Fitting a nanobody to a DUF2007 domain

A phenylalanine on a beta strand, with hydrophobic and charged side chains around it, marked the site on our target, a DUF2007 domain-containing protein from Pseudomonadota. Every structure and outcome here came from comparing computer predictions, and none was measured.

The target sequence was: MKKLYSSDDHVELQLLKSKLAEEGIICFLKNEAPPAAGEIPPVMAQPELWVIEDQDYAKAMTILQSEMKRLREPRTAWRCPQCGERLEGQFDVCWKCGHSRT

The starting nanobody was: QVQLQESGGGLVQPGGSLRLSCAASGSFDRILFEGWYRQAPGKQREQVATITIRGTLDYADSVKGRFTISRDNAKNTVYLQMNSLKPEDTAVYYCNAMFQITMFGDEESWGQGTQVTVSS

This is the structural model for those sequences.
Amino acid sequence: MKKLYSSDDHVELQLLKSKLAEEGIICFLKNEAPPAAGEIPPVMAQPELWVIEDQDYAKAMTILQSEMKRLREPRTAWRCPQCGERLEGQFDVCWKCGHSRT
Amino acid sequence: QVQLQESGGGLVQPGGSLRLSCAASGSFDRILFEGWYRQAPGKQREQVATITIRGTLDYADSVKGRFTISRDNAKNTVYLQMNSLKPEDTAVYYCNAMFQITMFGDEESWGQGTQVTVSS
């Protein structure tokens, strides 16, 4: 068994787990807080996503990295080369000087 | 709602044998993996042997060739056959399993521990 990923984002972990399951990879969550009224904050340990079979690790990591890129909207923040303004990834045009990202 | 019940521990002389049993009960879909861990006084808990739902086995180097993990799926029971026991095998042995409760819910459970003492 091998650890793939740790996160406090339970929704992200469940989506990744579901994607791996679609690809036929058996995985589980460790240190998962039980779903109960009054949610218990993860104070000492983050939830962890693990593969059962070591031979699945490389494939699982590739899927996880691709899926995380998709889920996190890989619109990287950028700096306008014209005026130096820092822009969030969803913007294609600098609001300050009108320079297009491309 | 899931439980693990261990049995089979005790006192044995060096070179002797013991068989540990761990019965799983409760409400679950399937068991993803099962295993045995041990903890000697003043030491960290260490893996001894594991078996996955696919039947993949893994052993600690210190027990290879002496210990055998096996599973009876009809009884939801995992066994640890311990042969050629040494004083350094003295520890509390814990059964561990990862249960799939639902498609979205996993639950790890531990047994209460059973003492194994290897002494002349």

Numbering ran sequentially along each chain, without an antibody scheme. Each mutant was built on, and compared with, the best design so far, which I will call the parent sequence.

We began with Asp106→Thr in the binder's CDR3. The aspartate formed a salt bridge with target Lys17, lay against Phe28 and hydrogen-bonded to the Leu29 backbone. The mutant ranked lower and could not be placed on the target with confidence. Threonine, neutral and branched, probably could not reproduce the carboxylate's interactions.

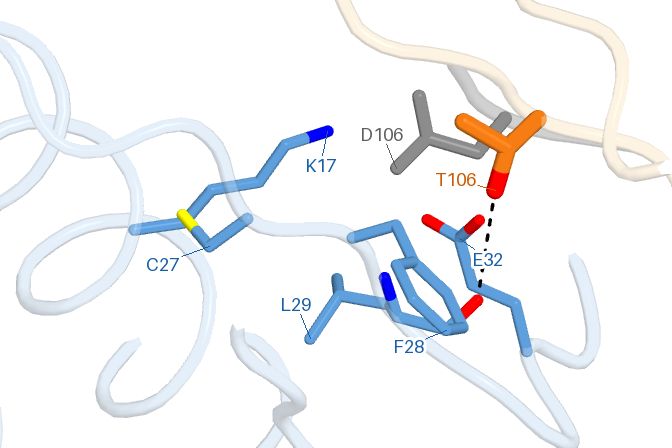
Asp106→Thr is shown by target Lys17, Phe28 and Leu29, with the old side chain gray, the new one orange and target residues blue. Only one of the repeated predictions is pictured each time, with dashes for its possible hydrogen bonds; the text counts only contacts that most of the models share.

Next came Thr52→Lys/Met98→Leu. In CDR2, Thr52 touched target Ile52 and hydrogen-bonded to Glu53, while Met98 in CDR3 rested on target Phe28. Computed binding went down. The lysine bonded to the target's Ile52 backbone and paired with Asp54, and the leucine reached Met1 as well as Phe28. Losing the Glu53 hydrogen bond may have outweighed these gains, though neither substitution was tested alone.

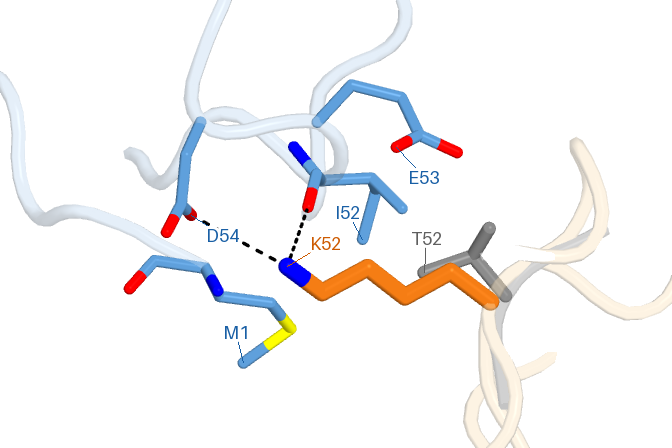
Thr52→Lys appears beside target Ile52, Glu53 and Asp54.

Leu32→Glu/Asp106→His changed a CDR1 leucine that grazed target Ile26, Cys27, Phe28 and Ile52, along with the aspartate paired with Lys17. It scored below the parent sequence, and no reliable binding mode emerged. A charge beside hydrophobic residues, the loss of the aspartate, or both could have been responsible.

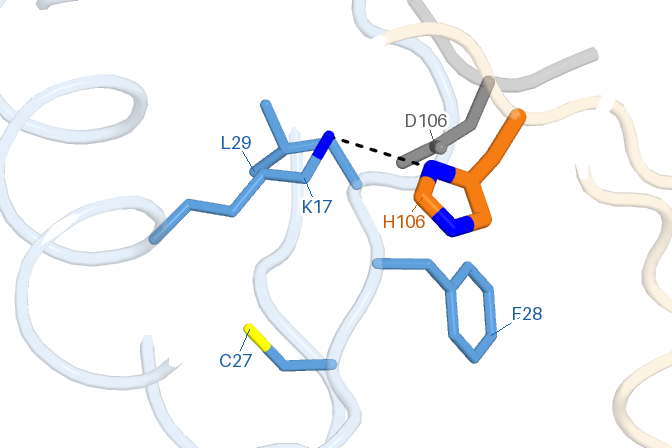
Asp106→His is drawn with target Lys17, Phe28 and Leu29.

In Arg54→Val/Met98→Trp, the outgoing arginine had leaned on target Ile26 and Glu53, and the methionine on Phe28. This pair was predicted to stabilize the complex and became the parent sequence. Trp98 spread across target Met1, Phe28, Lys30, Trp50 and Ile52, while Val54 stayed against Glu53. Binder Leu32 settled onto Ile26, Phe28 and Ile52 as its neighbor Phe33 left the latter two. The broad indole ring plausibly covered this largely hydrophobic surface better, although its share could not be separated from the valine's.

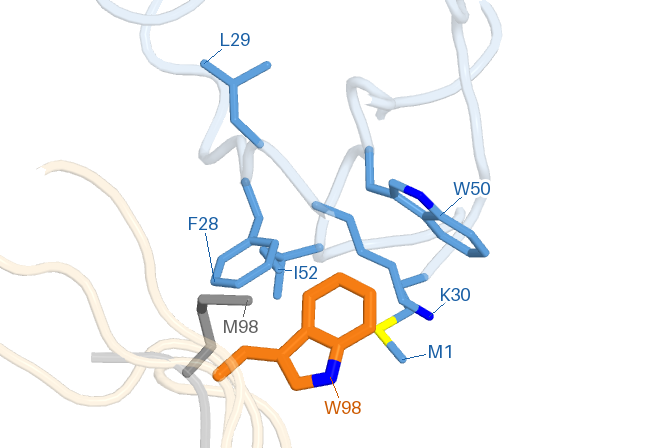
Met98→Trp is shown among target Met1, Phe28, Lys30, Trp50 and Ile52.

Val54→Phe/Phe104→Arg replaced the valine against target Glu53 and a CDR3 phenylalanine that only brushed Glu32. Computed binding fell sharply, leaving the nanobody's position uncertain. The added bulk or the added charge might have disturbed a loop, but the modest original contacts did not explain so large a drop.

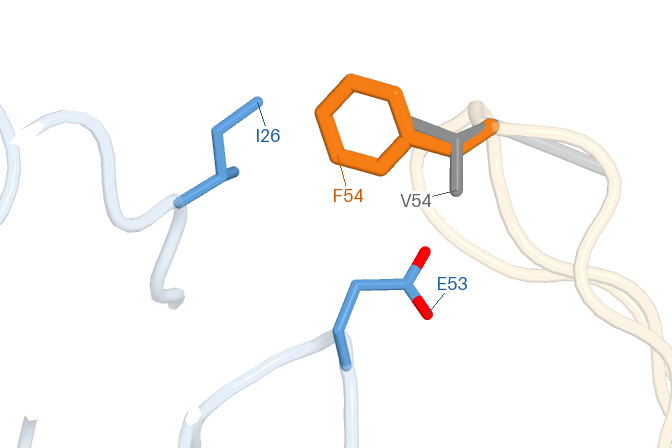
Val54→Phe appears near target Ile26 and Glu53.

Phe33→Val shortened a CDR1 side chain that now rested on target Met1. The mutant ranked far lower. Val33 touched target Ile52 instead, while binder Leu32 lost Ile26 and Phe28, and Trp98 exchanged Met1 for Leu29. In this setting, the ring seemed to help position its neighbors.

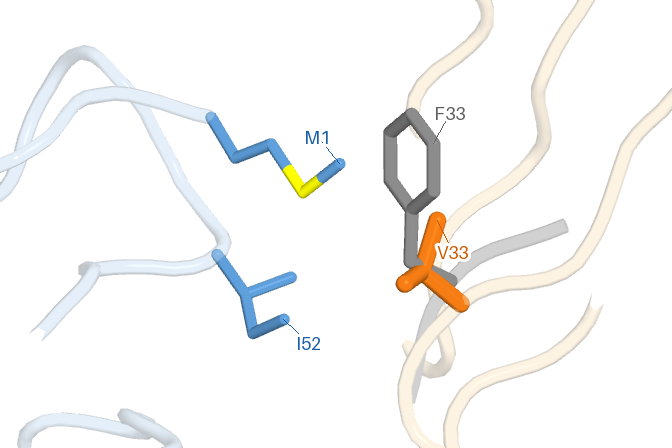
Phe33→Val is drawn with target Met1 and Ile52.

Gly105→Tyr put a side chain where CDR3 had made only glancing contact with target Glu32. Computed binding went up, and the substitution was carried forward. The tyrosine lay against target Glu32, Pro34 and Pro35, and the backbone of binder Phe104 gained a hydrogen bond to Gln14. Aromatic rings often stack well on prolines, which probably suited this target loop.

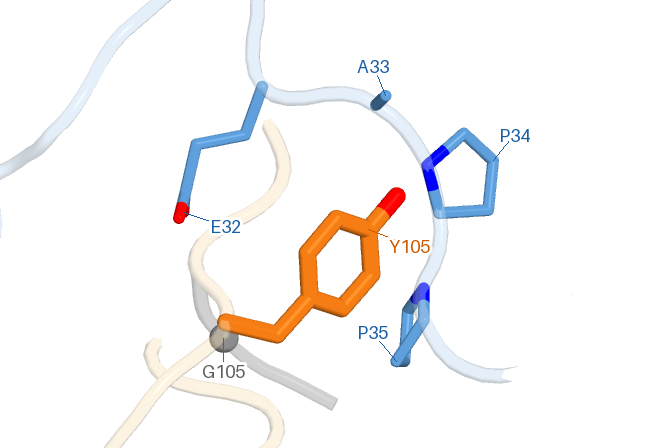
Gly105→Tyr is shown beside target Glu32, Pro34 and Pro35.

With Tyr105 in place, Phe33→Val came up again, removing the same ring from target Met1. It scored far below the new parent sequence. The valine reached both Met1 and Ile52, but binder Leu32 lost Ile26, and Trp98 lost Met1 and Trp50. Again, the cost appeared to fall on neighboring residues.

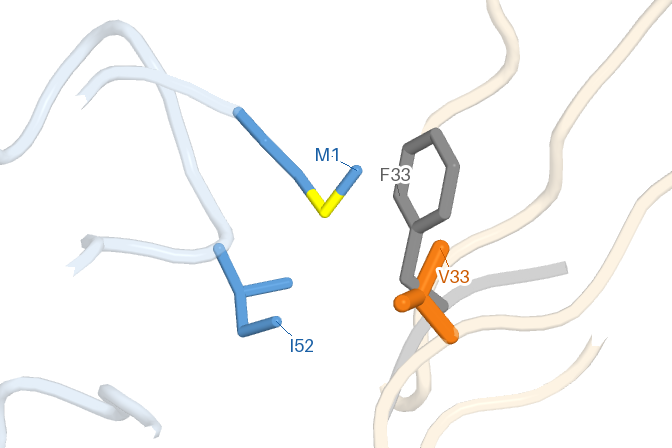
Phe33→Val appears next to target Met1 and Ile52.

Phe33→Trp/Phe99→Ala enlarged the ring on target Met1 and removed one that skimmed Phe28. The pair was predicted to destabilize the complex. Trp33 added contact with target Ile52, while binder Trp98 traded Ile52 for Lys30, and Ala99 remained at the fringe of Phe28. The tryptophans may have competed for space, or the alanine may have left CDR3 less well supported.

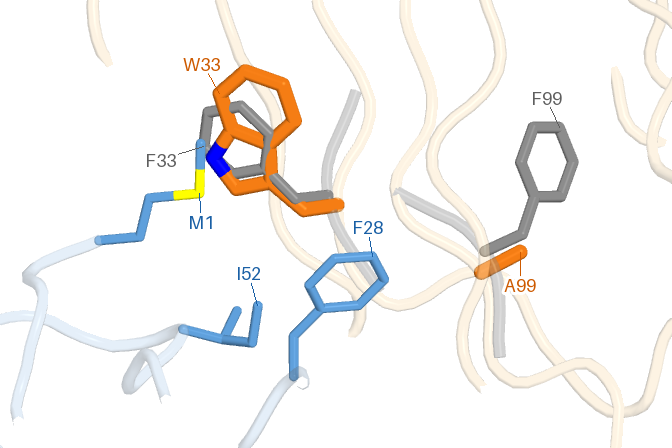
Phe33→Trp/Phe99→Ala is drawn with target Met1, Phe28 and Ile52.

Leu32→Lys altered the leucine now seated on target Ile26, Phe28 and Ile52. Computed binding dropped steeply, with no trustworthy placement of the nanobody. Burying a charged amine among those hydrophobic side chains was the likely difficulty.

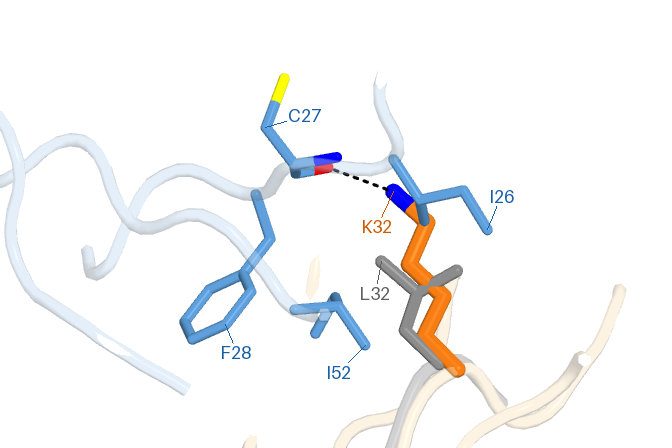
Leu32→Lys is shown by target Ile26, Phe28 and Ile52.

Phe33→Glu/Tyr105→Leu exchanged the ring on target Met1 and the ring on Glu32, Pro34 and Pro35. This mutant ranked much lower. Glu33 still touched Met1, but Leu105 lost the prolines and scarcely reached Glu32, and binder Trp98 left Ile52. Both the uncovered loop and a charge in hydrophobic surroundings could have contributed.

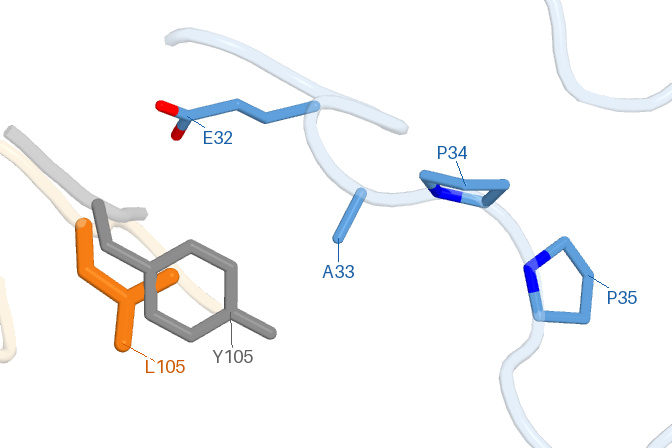
Tyr105→Leu appears beside target Glu32, Pro34 and Pro35.

Asp29→Tyr/Trp98→Met changed a CDR1 residue with no lasting target contact and the tryptophan covering Met1, Phe28, Trp50 and Ile52. It scored below the parent sequence. Tyr29 found no steady partner either, and Met98 kept only Phe28. Binder Leu32 lost Ile26 and Ile52, and binder Glu108 lost its salt bridge to Lys30. That supported a role for the tryptophan without isolating it.

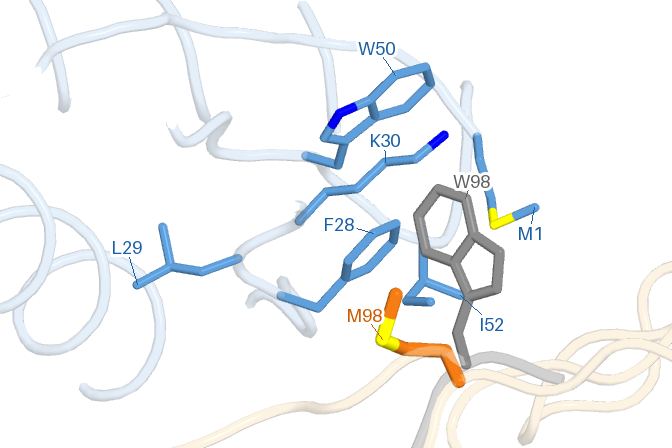
Trp98→Met is drawn among target Met1, Phe28, Trp50 and Ile52.

Phe33→Leu offered target Met1 an aliphatic side chain in place of the ring. It was predicted to destabilize the complex greatly. Leu33 kept Met1, but binder Leu32 lost Ile26 and Phe28, and Trp98 lost Met1. New CDR3 contacts with target Gln14, Lys17 and Lys30 did not compensate, suggesting that fit with the neighbors mattered beyond hydrophobicity.

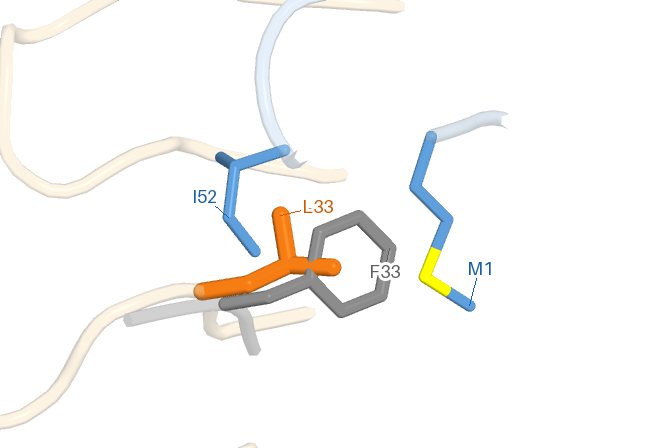
Phe33→Leu is shown near target Met1 and Ile52.

Leu32→Pro/Asp106→Glu changed the leucine on target Ile26, Phe28 and Ile52, and the aspartate engaging Lys17, Phe28, Leu29 and Glu32. Computed binding went far down, and the arrangement of the complex became uncertain. Proline may have distorted CDR1, while glutamate, despite keeping the charge, may have been too long for the aspartate's hydrogen-bond geometry.

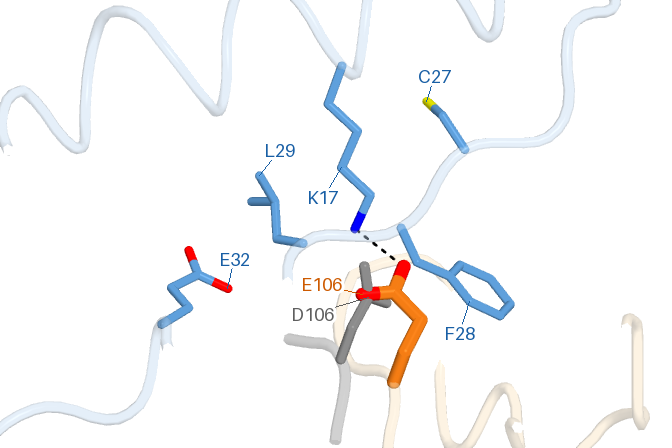
Asp106→Glu appears with target Lys17, Phe28, Leu29 and Glu32.

Leu32→Val/Phe33→Val replaced adjacent residues, the first on target Ile26, Phe28 and Ile52, the second on Met1. The mutant ranked higher and became the parent sequence. Val32 kept the leucine's partners, Val33 touched Met1 and Ile52, Trp98 added Lys30, and binder Gln100 gained a hydrogen bond to the target's Cys27 backbone. Val33 alone had ranked far lower on this same parent, so its effect depended on position 32. Perhaps the compact pair let the loops settle closer to the target strand.

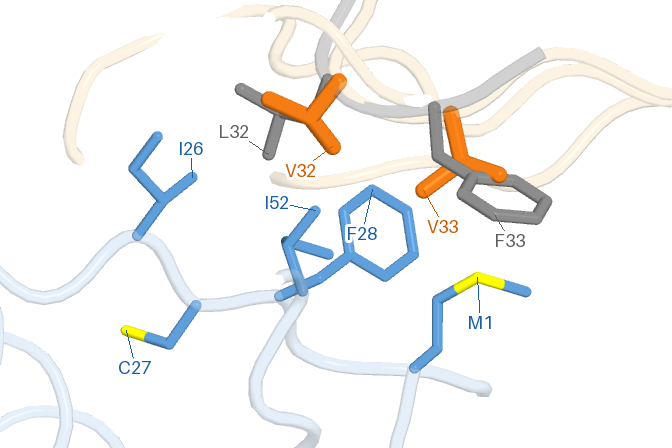
Leu32→Val/Phe33→Val is drawn with target Met1, Ile26, Phe28 and Ile52.

Thr56→Glu/Phe99→Trp changed a CDR2 threonine hydrogen-bonded to target Glu53 and the ring at the edge of Phe28. Computed binding declined. Glu56 bonded to the target's Asp54 backbone but sat near the negative charges of Glu53 and Asp54, and Trp99 stayed peripheral. Binder Glu108 also lost Phe28 and Lys30. Charge repulsion was a plausible cause, though the tryptophan could have contributed.

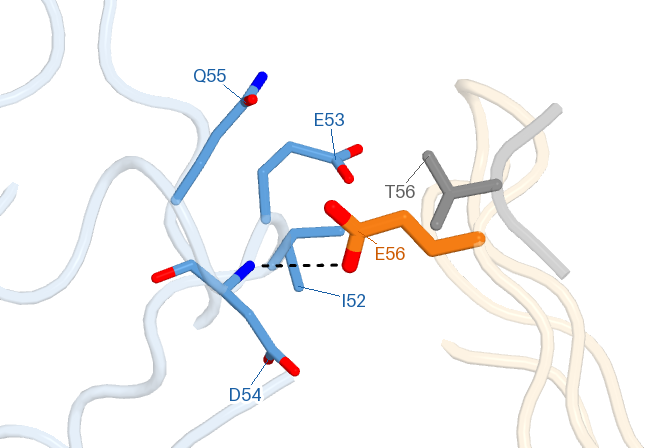
Thr56→Glu is shown beside target Glu53 and Asp54.

Thr56→Tyr swapped that same partner of target Glu53 for an aromatic residue that also carried a hydroxyl. It scored far below the parent sequence and gave no dependable docking. The tyrosine was probably too long to put its hydroxyl where threonine's had been.

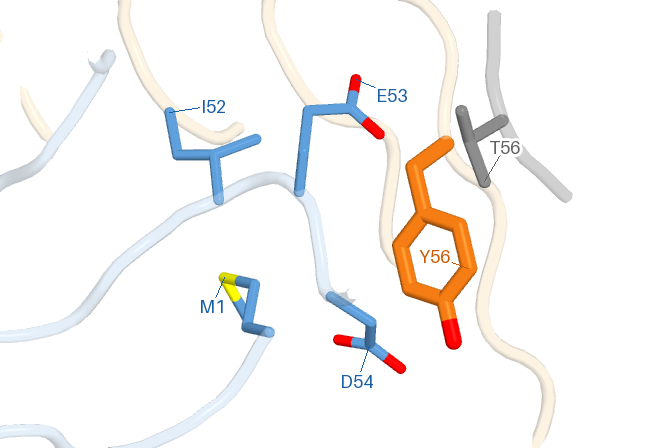
Thr56→Tyr appears near target Ile52, Glu53 and Asp54.

The best design therefore carried Leu32→Val/Phe33→Val/Arg54→Val/Met98→Trp/Gly105→Tyr. It ranked far above the starting nanobody, and its interface was predicted with confidence.

Its sequence was: QVQLQESGGGLVQPGGSLRLSCAASGSFDRIVVEGWYRQAPGKQREQVATITIVGTLDYADSVKGRFTISRDNAKNTVYLQMNSLKPEDTAVYYCNAWFQITMFYDEESWGQGTQVTVSS

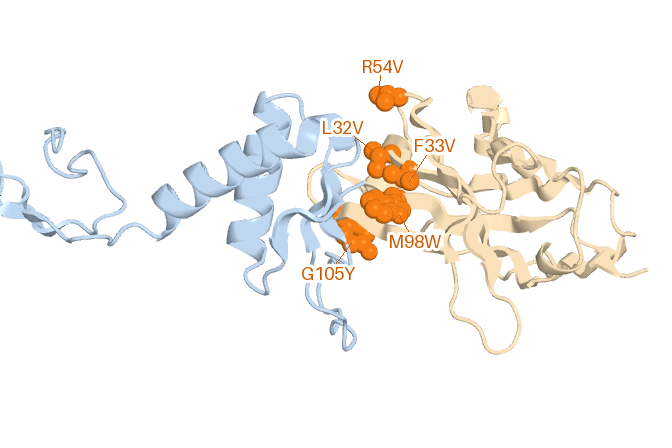
The whole final complex is shown with the target pale blue, the binder pale orange and side chains that differ from the start as orange spheres.

So what did this target want from a binder? The predictions favored closely fitted hydrophobic cover around its Phe28 and Ile52, supplied by a broad tryptophan at binder position 98 and paired valines at 32 and 33. They also favored tyrosine at 105 against the target's Pro34 and Pro35. Valine at 54 came along with the tryptophan, so its own value remained unknown.

Around that center, the favored design kept binder Asp106 for target Lys17 and the Leu29 backbone, binder Glu108 for target Lys30, and small hydroxyl side chains, Thr52 and Thr56, for target Glu53. The predictions argued against charge at binder position 32, replacing Asp106, and bulk or, less certainly, negative charge at 56. They also disfavored changing Phe33 while Leu32 remained, so those neighbors were best chosen together.